Target, a DUF6950 domain-containing protein from unclassified Caudoviricetes: MNYINILEKYNFQELEYGKNDCNIQFLECFEPNIYKEILGRYKTELGGARKAKQLCGYMSIKELVLDNPNIYKPIDVNFVRYGDFFVNNHHIAICLGDKTFAYVDGHFRVVDTKIFTDDVKFKPYRKDI

Starting nanobody, numbered sequentially along the chain: QVQLVESGGGSVQAGGSLRLSCAASGYTDSINYMGWFRQAPGKEREGVAALNTRDGSTYYADSVKGRFTVSLDNAKNTVYLQMNSLKPEDTALYYCAATPLLTRAPLSRVLYYYWGQGTQVTVSA

All structures here are computed rather than measured, as is every verdict on whether a swap strengthens, weakens or maintains binding.

## Step 1: L101K and T103I

Swapping L101K and T103I into the binder's CDR3 loop lowers predicted affinity, so the starting design remains the baseline. K101 keeps leucine's packing against target N68 and I71 and adds a salt bridge to target E31, while position 103 only grazes target Y58 either way. Binder Y113, however, loses its hydrogen bond and packing with target K127, which may outweigh the new charge pair.

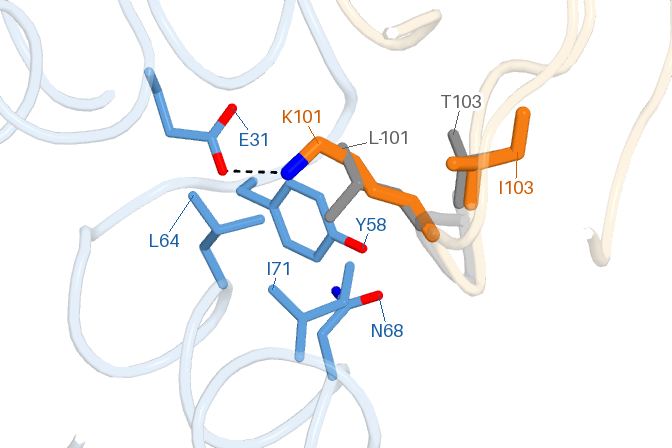
L101K and T103I near target E31, Y58, N68 and I71, with old side chains gray, new ones orange and target residues blue. Throughout, dashed lines are the polar contacts of just the one model drawn; the text counts only contacts that most of the models share.

## Step 2: R104E and S108D

Together, R104E and S108D are predicted to weaken binding greatly. In the baseline, R104 lies against target G57 and Y58 and forms salt bridges with target E63 and D67, while S108 hydrogen-bonds to the backbone of target L55. The variant cannot be placed reliably, but repulsion from that acidic patch is a plausible contributor.

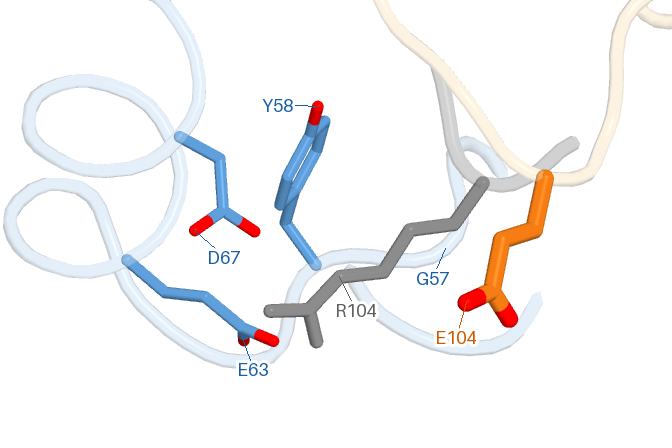
R104E beside target G57, Y58, E63 and D67.

## Step 3: Y113L

Y113L is far inferior by the score. The tyrosine hydrogen-bonds to target E31 and K127 and rests against both, as well as target I129. No dependable pose emerges with leucine, which suggests that the site needs more than an aliphatic side chain.

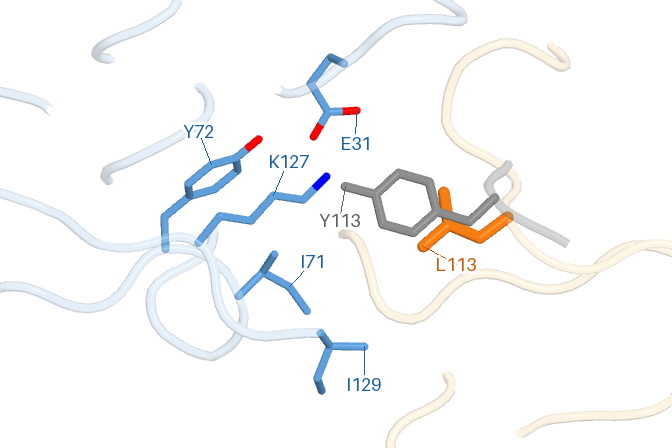
Y113L among target E31, I71, Y72, K127 and I129.

## Step 4: Y113H and Y114F

With Y113H and Y114F, predicted affinity is much lower, and the binding mode is uncertain. Binder Y114 only brushes target I129, so suspicion falls on the loss of Y113, whose reach histidine cannot match. The paired swaps leave that unproven.

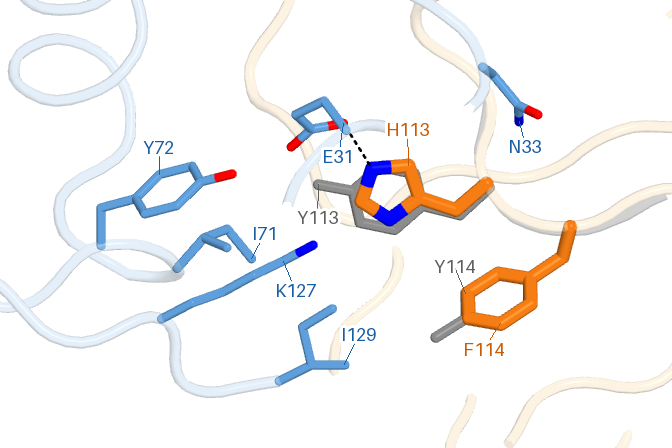
Y113H and Y114F near target E31, N33, K127 and I129.

## Step 5: R109S and L111N

The combination of R109S and L111N is inferior by the score. Serine gives up the salt bridge to target E37, while N111 keeps leucine's packing against target C56 and adds a hydrogen bond to its backbone. Binder T103 and V110 also gain contact with C56, but binder L101 leaves target N68. The gains apparently fail to cover the losses, or the cost of a polar group at 111.

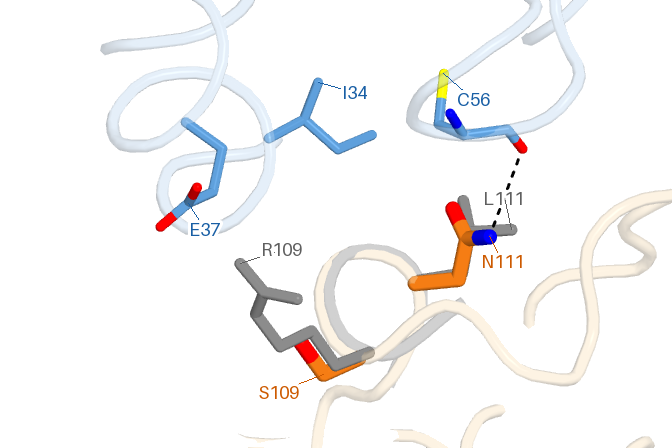
R109S and L111N with target I34, E37 and C56.

## Step 6: V110I

Predicted affinity is far lower after V110I. Valine nestles among target N33, I34, E37 and L55, whereas isoleucine loses N33. Packing also disappears between binder L101 and target N68, and between binder Y113 and target K127. The extra carbon may overfill a snug site and shift the loop.

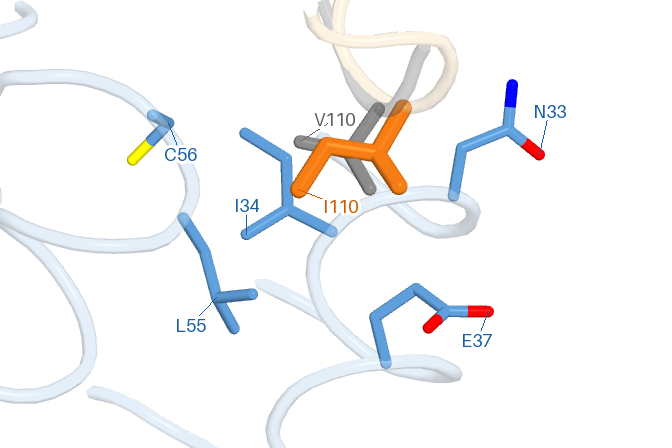
V110I among target N33, I34, E37, L55 and C56.

## Step 7: Y112E

The Y112E swap is predicted to weaken binding. Both residues hydrogen-bond to target N33 through their own backbone, so the contacts do not explain the drop.

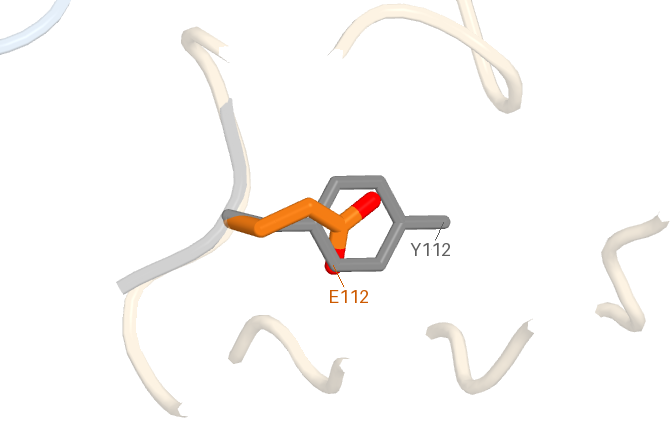
Y112E, with no target residue near enough to draw.

## Step 8: Y112S

Y112S also gives lower predicted affinity, again with the backbone bond to target N33 intact. Since a neutral replacement suffers too, charge alone is an unlikely cause. The aromatic ring may help support the loop's shape.

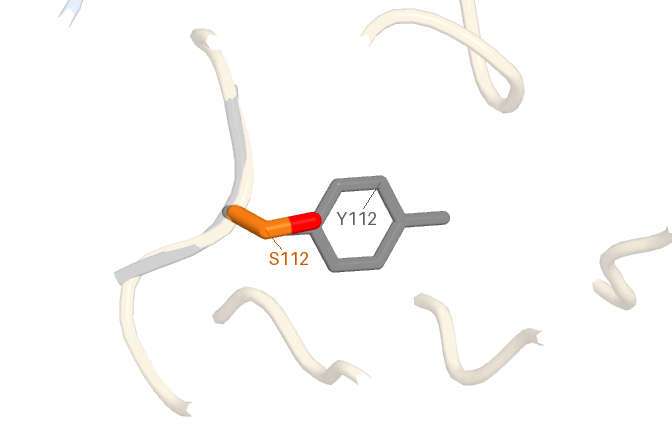
Y112S, with no target residue close enough to show.

## Step 9: L102I

L102I is superior by the score and becomes the baseline. The backbone hydrogen bonds to target Y58 and N68 persist, and isoleucine adds packing against N68. Branching close to the backbone may both supply that contact and steady this stretch of CDR3.

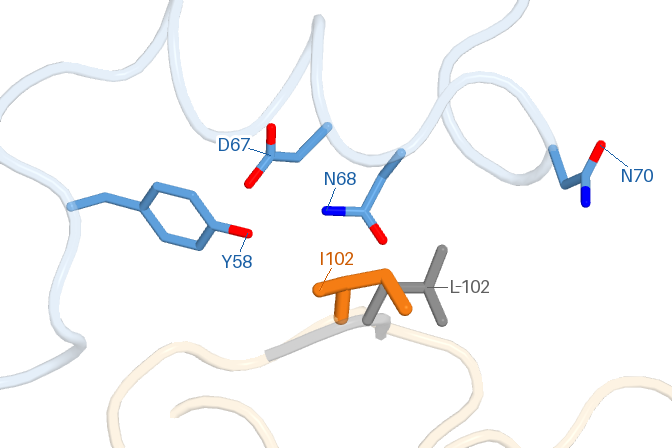
L102I beside target Y58, D67, N68 and N70.

## Step 10: P100I and R104G

Pairing P100I with R104G lowers predicted affinity sharply. I100 retains proline's contact with target I71 and also reaches target I129. Glycine, though, forfeits arginine's packing against target G57 and Y58 and its salt bridges to E63 and D67, and binder Y113 stops packing against target K127. Removing a proline and adding a glycine could each loosen the loop as well.

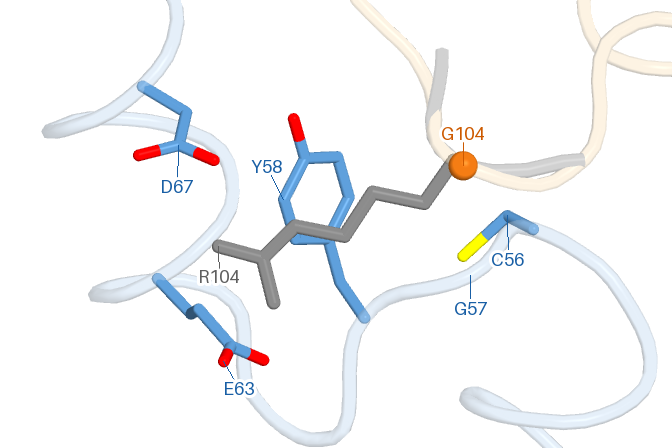
R104G near target C56, G57, Y58, E63 and D67.

## Step 11: L101M and L111V

L101M and L111V are together predicted to strengthen binding, and both join the baseline. Position 101 trades target N68 for the hydrophobic L64, a natural partner for flexible methionine. The smaller V111 keeps target C56 but lets go of I34.

Elsewhere, binder T103 gains a hydrogen bond to the backbone of target C56, and binder Y113 settles against target I71. Binder R104 loses its contacts with target G57, Y58 and D67. The loop seems to reseat itself, and neither swap can be credited alone.

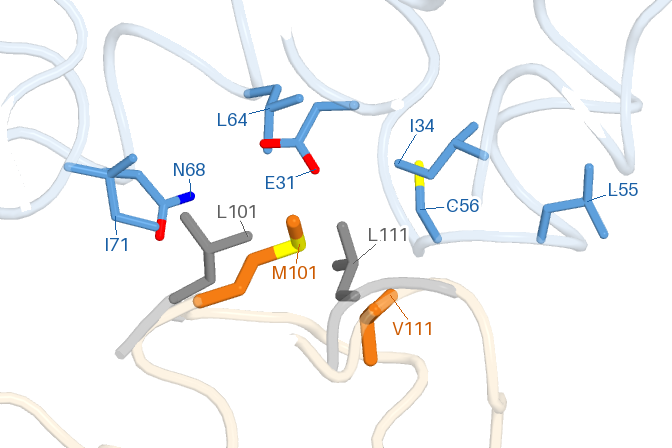
L101M and L111V with target I34, C56, L64, N68 and I71.

## Step 12: I102L and V110P

The variant carrying I102L and V110P is far inferior by the score and yields no trustworthy complex. I102L undoes an earlier gain, while proline replaces the well-fitted valine, removes a backbone NH and constrains the chain. Either could contribute.

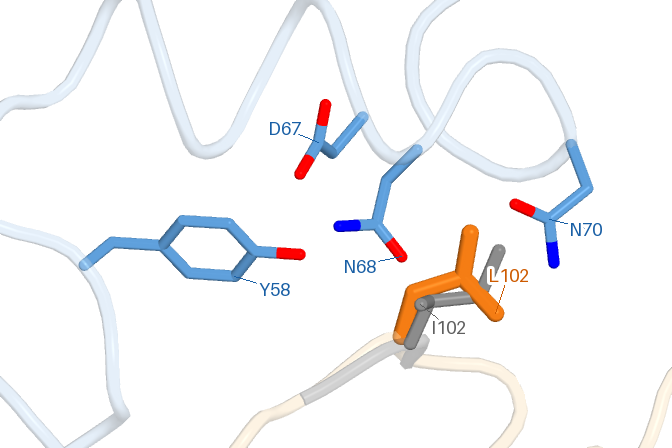
I102L laid onto the earlier design's pose, near target Y58, D67, N68 and N70.

## Step 13: N32D and I102L

Combining N32D in CDR1 with I102L makes predicted affinity much lower. Binder position 32 still only skims target N70, and position 102 keeps its backbone bonds to target Y58 and N68, so the contacts offer no explanation. Step 9 suggests that the return to leucine bears some of the cost.

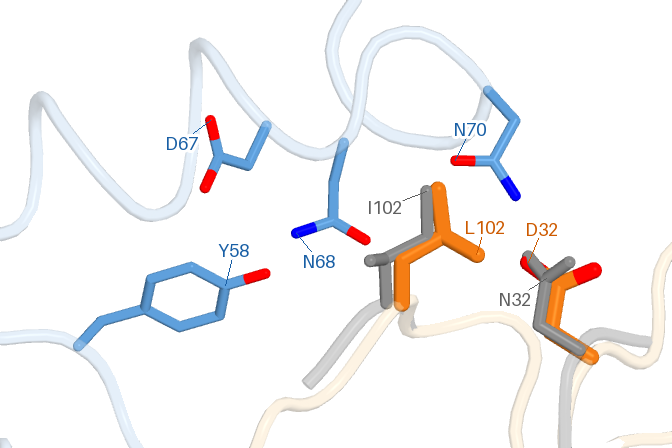
N32D and I102L near target Y58, D67, N68 and N70.

## Step 14: P106V

Predicted affinity is higher with P106V, which is carried into the baseline. Neither residue makes lasting contact with the target. The benefit may be indirect, perhaps from freeing CDR3 of proline's backbone restriction.

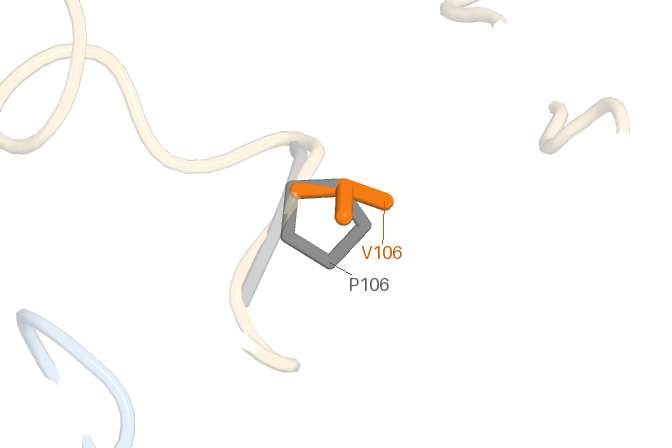
P106V, with no target residue within drawing distance.

## Step 15: R109H

R109H leaves predicted affinity about the same, and the baseline keeps arginine. Histidine packs against target E37 in place of the salt bridge, suggesting that the charge pair is dispensable when another contact replaces it.

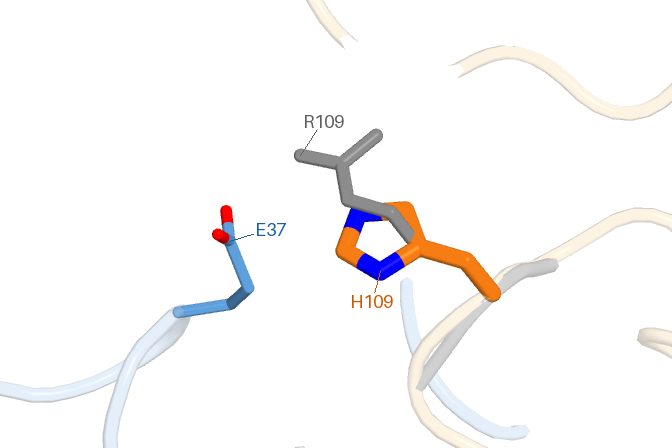
R109H beside target E37.

## Step 16: T103Y

T103Y is predicted to weaken binding severely. Threonine hydrogen-bonds to the backbone of target C56, whereas tyrosine makes only glancing contact with target C56 and Y58. Its hydroxyl probably sits too far out to serve the same role. A regained salt bridge from binder R104 to target E63 does not compensate.

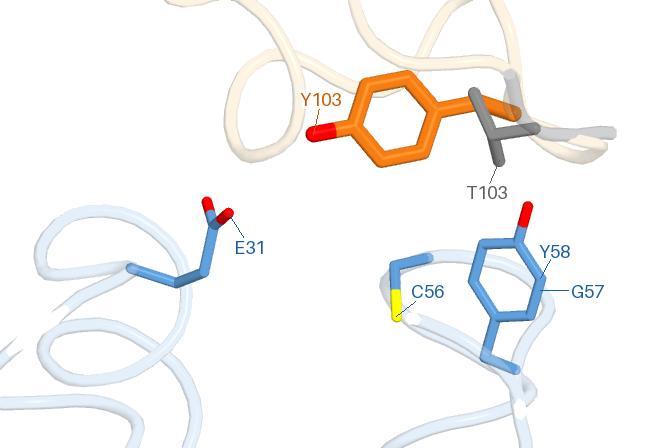
T103Y near target E31, C56, G57 and Y58.

## Step 17: V110L

By the score, V110L is inferior to the baseline. Leucine holds on to target N33, E37 and L55 but loses I34, and binder Y112 loses its backbone bond to target N33. As with isoleucine, a larger side chain appears to disturb the fit.

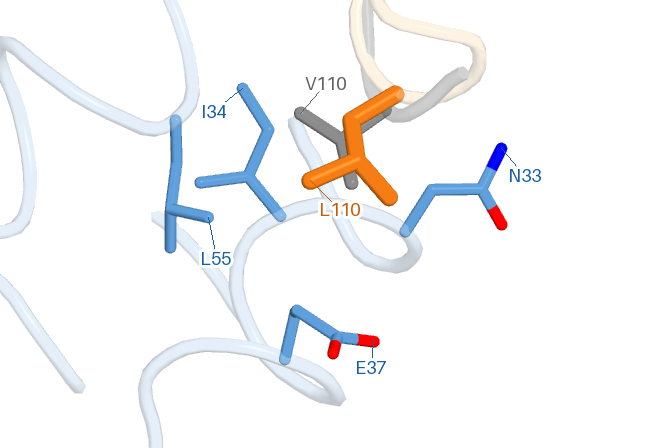
V110L among target N33, I34, E37 and L55.

## Step 18: S108M

S108M is about level by the score, so serine stays. Methionine exchanges the hydrogen bond to the backbone of target L55 for packing against the same residue, apparently an even trade.

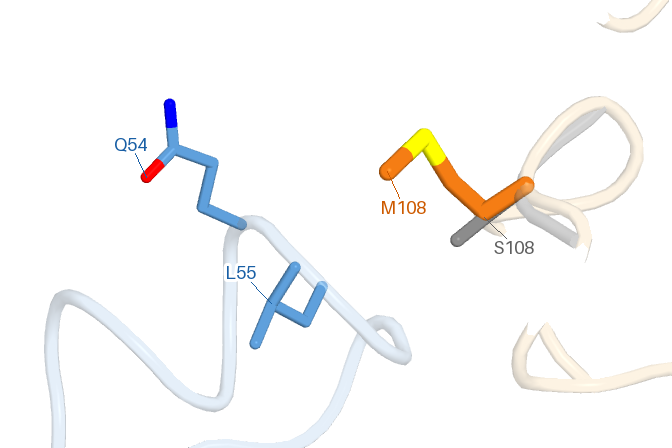
S108M beside target Q54 and L55.

## The final design

The best design is the baseline from step 14, carrying L101M, L102I, P106V and L111V. Its predicted affinity is far higher than the starting design's, and its interface is modelled with confidence.

Final sequence: QVQLVESGGGSVQAGGSLRLSCAASGYTDSINYMGWFRQAPGKEREGVAALNTRDGSTYYADSVKGRFTVSLDNAKNTVYLQMNSLKPEDTALYYCAATPMITRAVLSRVVYYYWGQGTQVTVSA

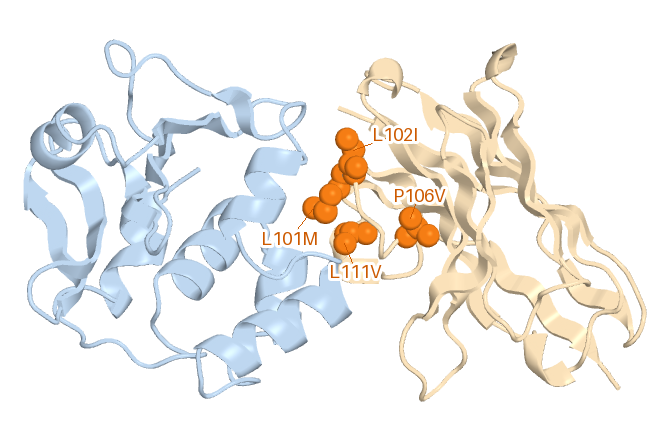
The final complex, with the target pale blue, the binder pale orange and side chains that differ from the start as orange spheres.

## What this target wants

The predictions favor an interface carried by CDR3. Its clearest side-chain preferences are valine at 110, fitted among target N33, I34, E37 and L55, and tyrosine at 113, which hydrogen-bonds to target E31 and lies against I71, K127 and I129. Backbone hydrogen bonds from binder positions 100, 102 and 112 secure the loop.

They also favor isoleucine over leucine at 102, and threonine at 103 for bonding to the backbone of target C56. Hydrophobic M101 and V111 are favored as a pair, facing target L64 and C56 respectively. Binder V106 and Y112 are preferred despite showing no steady side-chain contact with the target. Positions 108 and 109 allow some freedom, as packing can stand in for a polar contact.

The models argue against enlarging V110, replacing Y112 or Y113, and putting a bulky ring at 103. Lysine at 101, acidic residues at 104 and 108, glycine at 104 and proline at 110 also call for caution, though each was tried only alongside another swap.